How does a protein grip a surface where oily side chains lie among charged ones? A binder has to cover the nonpolar parts without stranding charges away from water. A mostly helical site on a PadR family transcriptional regulator from Nocardia poses this problem to a 125-residue nanobody.

Target sequence: MNDHGEYISDDGNERASSTPAQSNRTWNPLRARRERNIRRVAAVLLALPDDRHFGYELARRAGISSGAAYPILWRMRADTWLQEGWEEEPSDRPPRRYYWLTVSGQRELTALLRAT

Starting nanobody: EVQLVESGGGVVQPGGSLRLSCAASGFTFSSYAMKWYRQAAGIERELIASINTDGFTFYVDSVKGRFTISRDNSENTMYLQMNSLRAEDTGLYYCAKPRYPQGTIEFFLDFKVYWGQGTLVTVSS

Every structure and binding outcome here is computed, and none is measured. Numbering runs sequentially along each chain, not by an antibody scheme. All mutations are in the binder, whose variable loops are called CDRs. Each mutant is built on and compared with the current lead, initially the starting nanobody.

## Mutant 1

Q: Do phenylalanine 108 to leucine and valine 113 to leucine reduce predicted affinity?

A: No, they leave it about as is, and the lead stays. In CDR3, Phe108 nestles against target Ile38, Ile72, Arg75, Met76 and Trp81. In a shifted pose, Leu108 meets target Ile38, Trp81 and Leu112, so a smaller hydrophobe may suffice. Position 113 loses only a glancing contact.

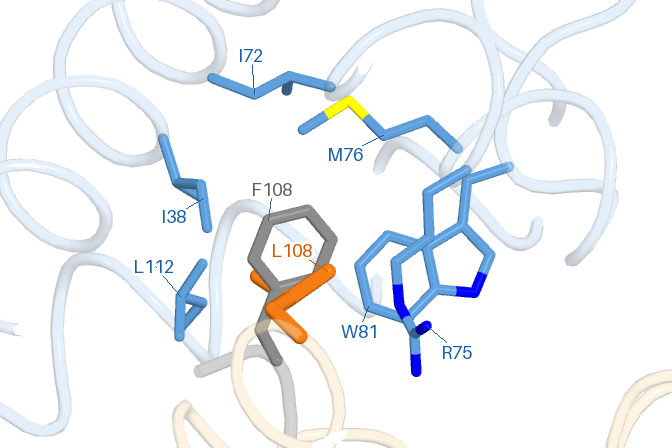
Phenylalanine 108 to leucine is shown with target Ile38, Met76 and Trp81, with the old side chain gray, the new orange and the target blue. Only one of the repeated predictions is pictured each time, with dashes for its possible hydrogen bonds; the discussion ignores those that don't recur across predictions.

## Mutant 2

Q: True or false: leucine 109 to lysine changes predicted binding very little.

A: False; it deteriorates. Leu109 in CDR3 rests against target Arg31 and Glu35, whereas the mutant cannot be placed reliably. Although charged, those partners may offer mainly their hydrocarbon stems, which suit leucine.

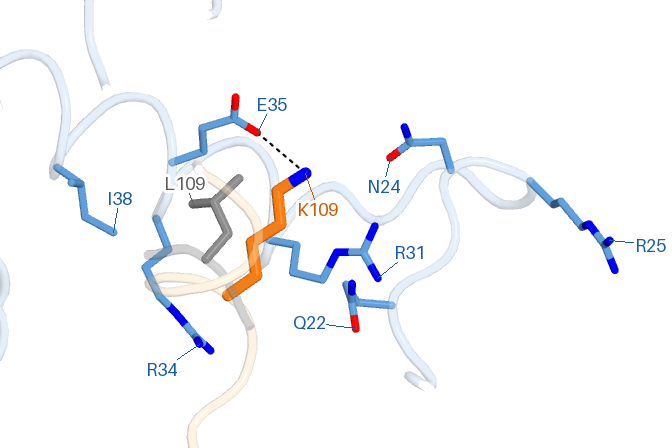
Leucine 109 to lysine is shown with target Arg31 and Glu35.

## Mutant 3

Q: What is the predicted binding consequence of phenylalanine 56 to tyrosine with phenylalanine 111 to proline?

A: Improvement. It is large, and this becomes the current lead. As the pose shifts, the CDR2 ring at 56 moves from target Thr80 and Ser104 to Gln83, Trp100 and Thr102. Pro111 in CDR3 keeps target Arg75 but gives up Arg34. Tyrosine may suit the partly polar patch and proline may stiffen the loop, but their contributions cannot be separated here.

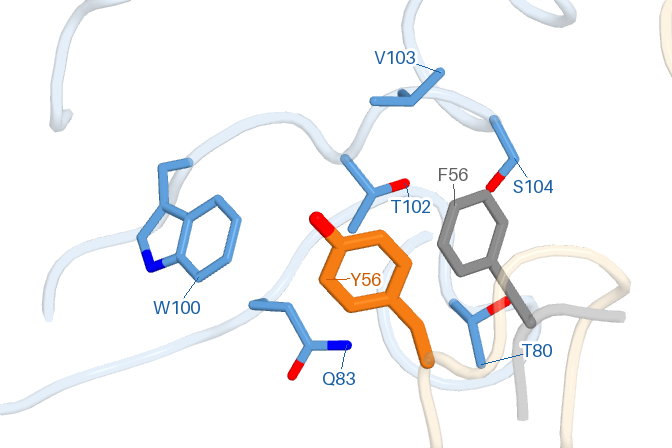
Phenylalanine 56 to tyrosine is shown with target Gln83, Trp100 and Thr102.

## Mutant 4

Q: Does aspartate 54 to proline strengthen or weaken the modelled complex?

A: It weakens it greatly. Asp54 in CDR2 hydrogen-bonds to the backbone of target Ser104. Proline's side chain cannot, and only grazes target Ser104 and Arg107. Binder Tyr56 also loses target Thr102, suggesting that the disturbance spreads along the loop.

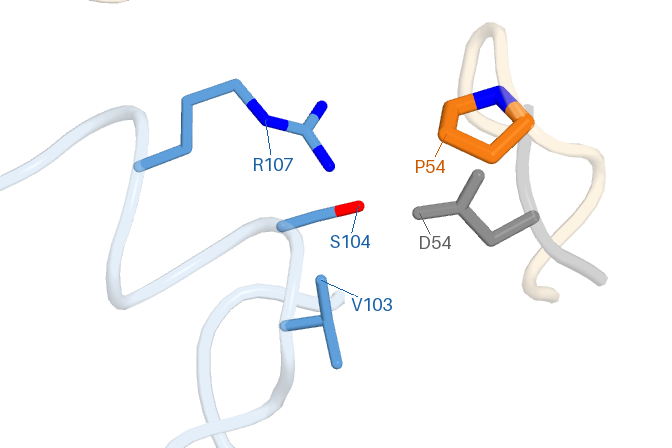
Aspartate 54 to proline is shown with target Ser104 and Arg107.

## Mutant 5

Q: Pick the word for predicted binding after lysine 112 to tyrosine: stronger or weaker?

A: Weaker. Lys112 in CDR3 lies against target Glu14 and Ala16, while tyrosine finds no lasting partner. A flexible, positive side chain plausibly fits better beside that glutamate.

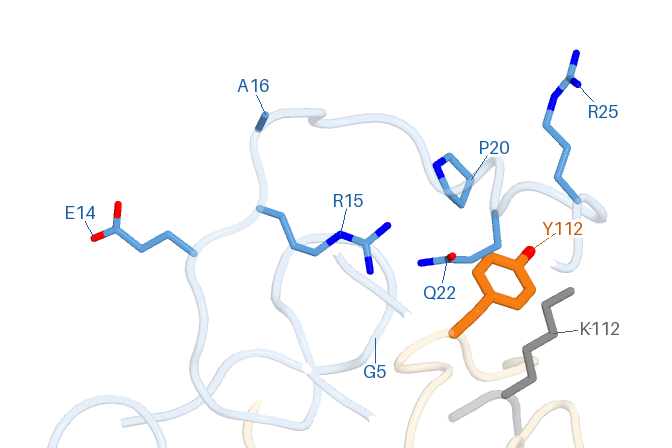
Lysine 112 to tyrosine is shown with target Glu14 and Ala16.

## Mutant 6

Q: Do arginine 99 to tyrosine and lysine 112 to asparagine reduce predicted affinity?

A: Yes, they reduce it. In CDR3, Arg99 forms a salt bridge with target Glu14, which binder Lys112 also touches. Neither neutral replacement holds a contact. Losing both positive charges near that glutamate may explain the decline.

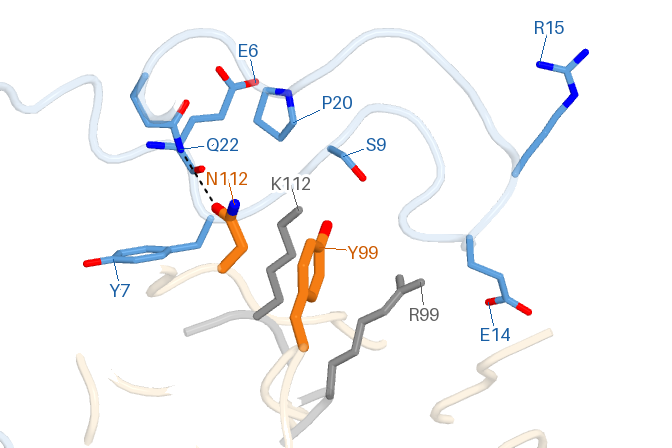
Arginine 99 to tyrosine and lysine 112 to asparagine are shown with target Glu14 and Arg15.

## Mutant 7

Q: True or false: serine 50 to phenylalanine with phenylalanine 107 to leucine changes predicted binding very little.

A: False; it deteriorates sharply. Ser50 in CDR2 hydrogen-bonds to the backbone of target Ala78, and Phe107 in CDR3 leans on target Asp79 and Trp81. No trustworthy pose emerges for the mutant. A bulky ring replacing serine could crowd the interface, although neither mutation is tested alone.

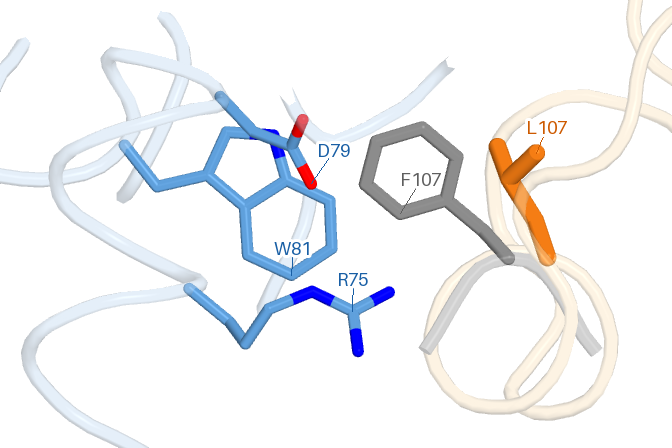
Phenylalanine 107 to leucine is shown with target Arg75, Asp79 and Trp81.

## Mutant 8

Q: What verdict describes the predicted effect on binding of tyrosine 100 to valine with leucine 109 to tyrosine?

A: Decline. Leu109 spans target Arg31, Arg34, Glu35 and Ile38, but tyrosine keeps only the arginines. As with lysine, the fit against this helix seems poorer. Position 100 has no stable contact either way, though it could influence CDR3's shape.

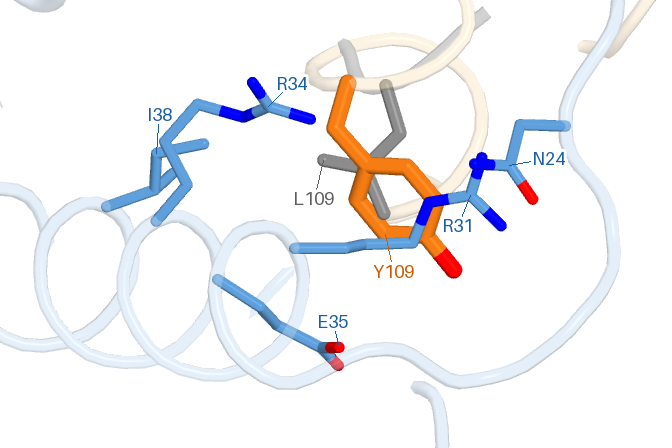
Leucine 109 to tyrosine is shown with target Arg31, Arg34, Glu35 and Ile38.

## Mutant 9

Q: Does proline 111 to serine strengthen or weaken the modelled complex?

A: It weakens it. Pro111 presses against target Arg75, which serine scarcely reaches. This single mutation shows that proline matters to the prediction, perhaps by combining compact packing with a constrained backbone.

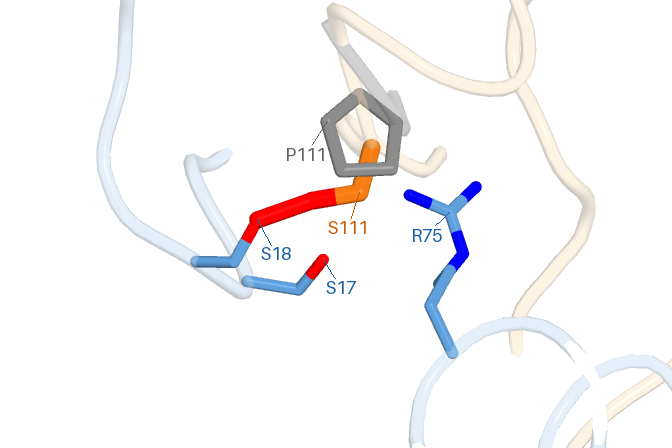
Proline 111 to serine is shown with target Ser17, Ser18 and Arg75.

## Mutant 10

Q: Is predicted binding stronger or weaker after phenylalanine 58 to methionine with phenylalanine 108 to lysine?

A: Weaker. Phe58 in CDR2 covers target Trp74, Arg77 and Ala78. The mutant docks differently, with Met58 on target Leu48 and Lys108 lacking a steady partner. Burying a charge in Phe108's largely nonpolar pocket is probably costly, but losing either ring could contribute.

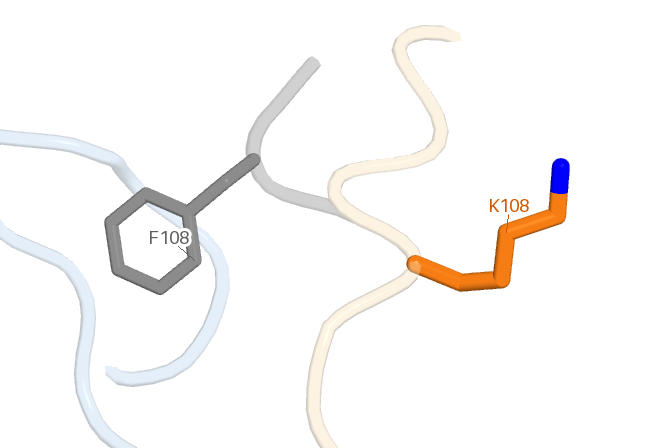
Phenylalanine 108 to lysine is shown with the old binder laid onto the new pose and no target residue near enough to draw.

## Mutant 11

Q: Do phenylalanine 58 to alanine and glycine 103 to tryptophan reduce predicted affinity?

A: Yes, severely. Ala58 reaches only target Ala78. Gly103 in CDR3 makes backbone hydrogen bonds with target Glu108 and Leu112, which tryptophan trades for contact with target Trp81. Lost packing and a displaced loop apparently outweigh a new salt bridge between binder Asp61 and target Arg97.

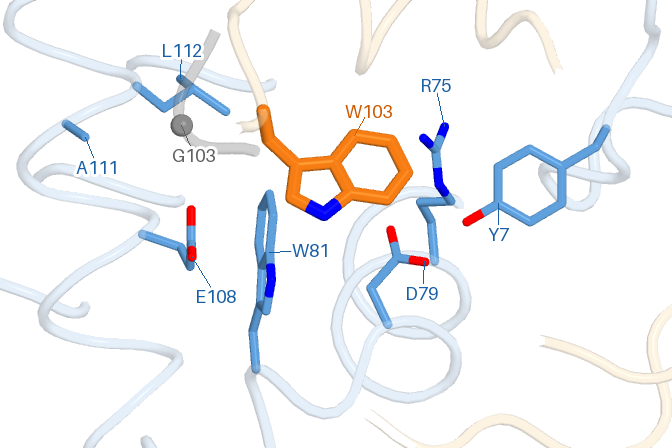
Glycine 103 to tryptophan is shown with target Trp81, Glu108 and Leu112.

## Mutant 12

Q: True or false: phenylalanine 107 to glutamine changes predicted binding very little.

A: False; it improves, and Gln107 joins the current lead. Phe107 contacts target Asp79 and Trp81 and bonds through its backbone to target Arg75. In the shifted pose, glutamine merely brushes that arginine, so the contacts do not explain the gain.

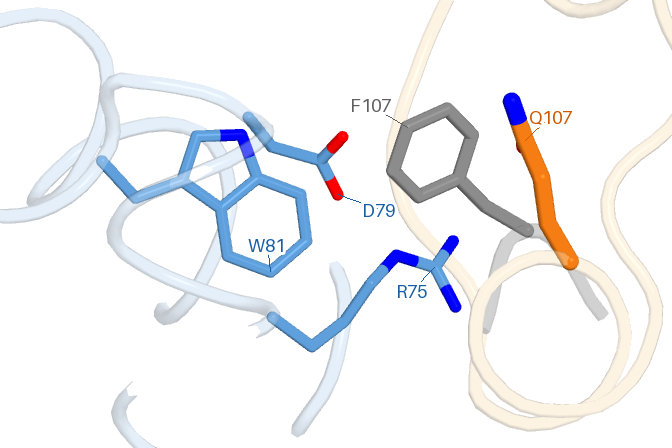
Phenylalanine 107 to glutamine is shown with target Arg75, Asp79 and Trp81.

## Mutant 13

Q: What is the predicted binding consequence of tyrosine 56 to leucine with phenylalanine 58 to isoleucine?

A: Decline. It is steep, and no dependable pose remains. In the lead, Tyr56 lies on target Gln83 and Thr102, and Phe58 on target Trp74, Arg77 and Ala78. Both replacements are hydrophobic, so ring shape or size probably matters at one or both positions.

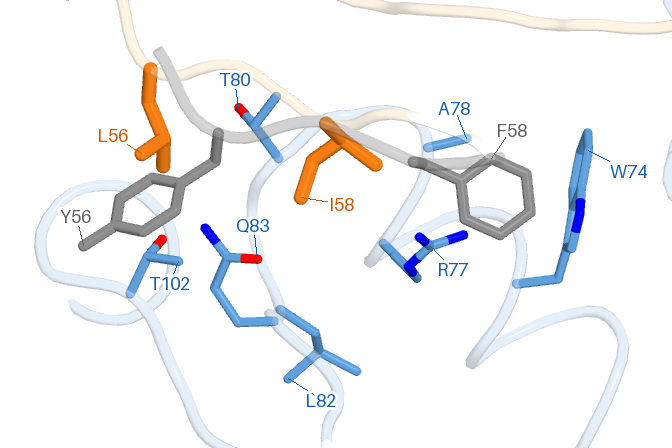
Tyrosine 56 to leucine and phenylalanine 58 to isoleucine are shown with target Trp74, Arg77, Gln83 and Thr102.

## Mutant 14

Q: Do glutamate 106 to serine and proline 111 to leucine strengthen or weaken the modelled complex?

A: They weaken it greatly. Glu106 in CDR3 forms a salt bridge with target Arg31, while serine holds no contact. Position 111 leaves target Arg75 for Ser18. The result fits a preference for proline, though the lost charge pair may also count.

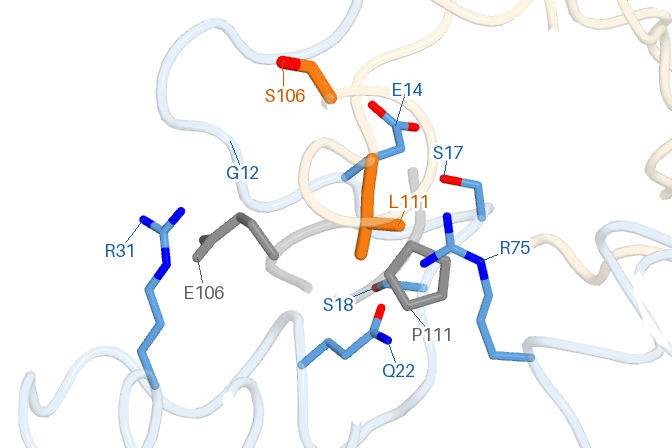
Glutamate 106 to serine and proline 111 to leucine are shown with target Ser18, Arg31 and Arg75.

## Mutant 15

Q: Pick the word for predicted binding after tyrosine 56 to leucine with phenylalanine 108 to histidine: stronger or weaker?

A: Weaker. Leu56 keeps target Thr102 but exchanges Gln83 for Thr80. His108 retains phenylalanine's packing partners and hydrogen-bonds to target Asp79, but loses the backbone bond to target Arg75. Binder Gly103 also lets go of target Glu108. A polar ring may suit the pocket less well, though Leu56 could equally be responsible.

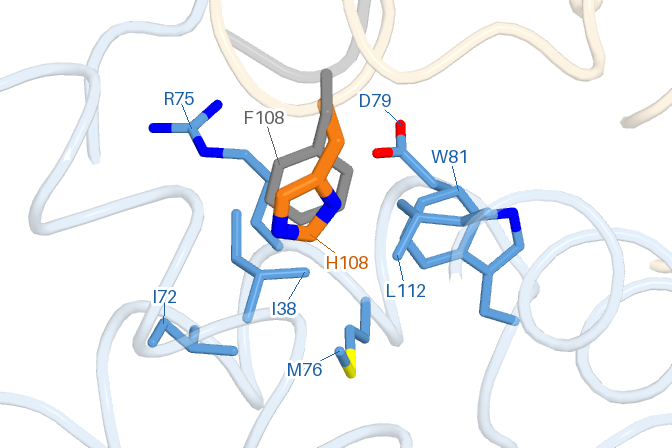
Phenylalanine 108 to histidine is shown with target Ile38, Arg75, Asp79 and Trp81.

## Mutant 16

Q: Do arginine 99 to glutamate and valine 113 to tyrosine reduce predicted affinity?

A: No, they raise it, and both are kept. In this lead Arg99 only skims target Ser9 and Asp10, and Val113 has no steady partner. Glu99 and Tyr113 just graze target Ser17 and Ile8, respectively. The benefit may be indirect: in the shifted pose, binder Asn52 gains a hydrogen bond to the backbone of target Thr80, and binder Gln107 a backbone bond to target Arg75.

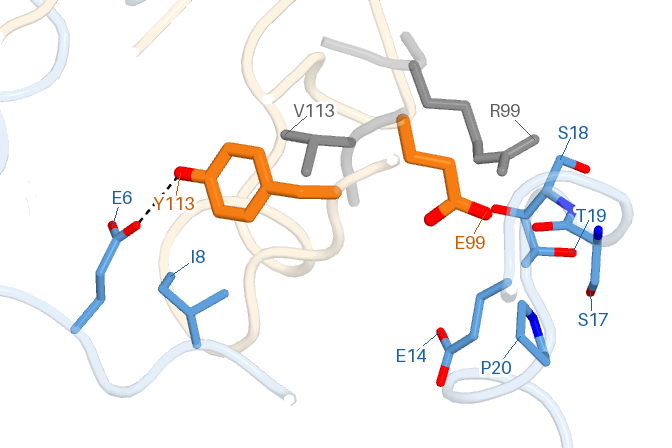
Arginine 99 to glutamate and valine 113 to tyrosine are shown with target Ile8, Glu14 and Ser17.

## What the target wants

The best-ranked design is mutant 16, which carries Tyr56, Glu99, Gln107, Pro111 and Tyr113 and is predicted to bind far better than the start.

Final sequence: EVQLVESGGGVVQPGGSLRLSCAASGFTFSSYAMKWYRQAAGIERELIASINTDGYTFYVDSVKGRFTISRDNSENTMYLQMNSLRAEDTGLYYCAKPEYPQGTIEQFLDPKYYWGQGTLVTVSS

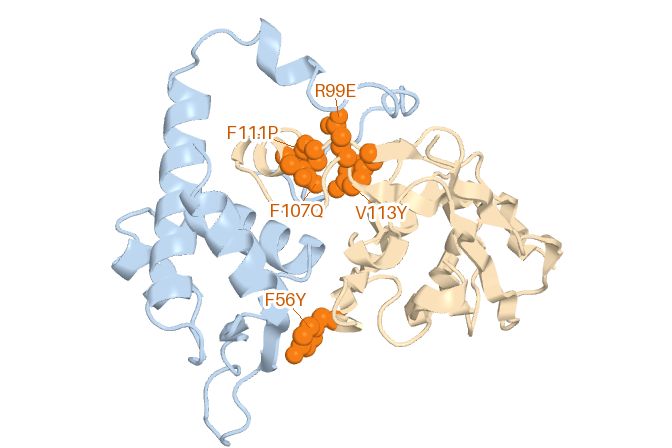
The final complex is shown with the target pale blue, the binder pale orange and side chains that differ from the start as orange spheres.

In CDR2, the predictions favor aromatic rings at 56 and 58, with tyrosine beside target Gln83 and phenylalanine beside target Trp74. Small polar residues at 50, 52 and 54 supply hydrogen bonds to the target's backbone.

In CDR3, they favor a hydrophobe at 108 against target Ile38 and Trp81, leucine at 109 against the helix bearing target Glu35, and proline at 111 on target Arg75. Glutamine outranks phenylalanine at 107, and lysine outranks tyrosine at 112. Binder Gly103 and Glu106 look worth keeping, as do Glu99 and Tyr113, although that evidence comes only from paired mutations.

The predictions disfavor proline at 54 and lysine at 109. Less certainly, they also disfavor bulk at 50 or 103, polar or charged side chains at 108, and removal of the CDR2 rings.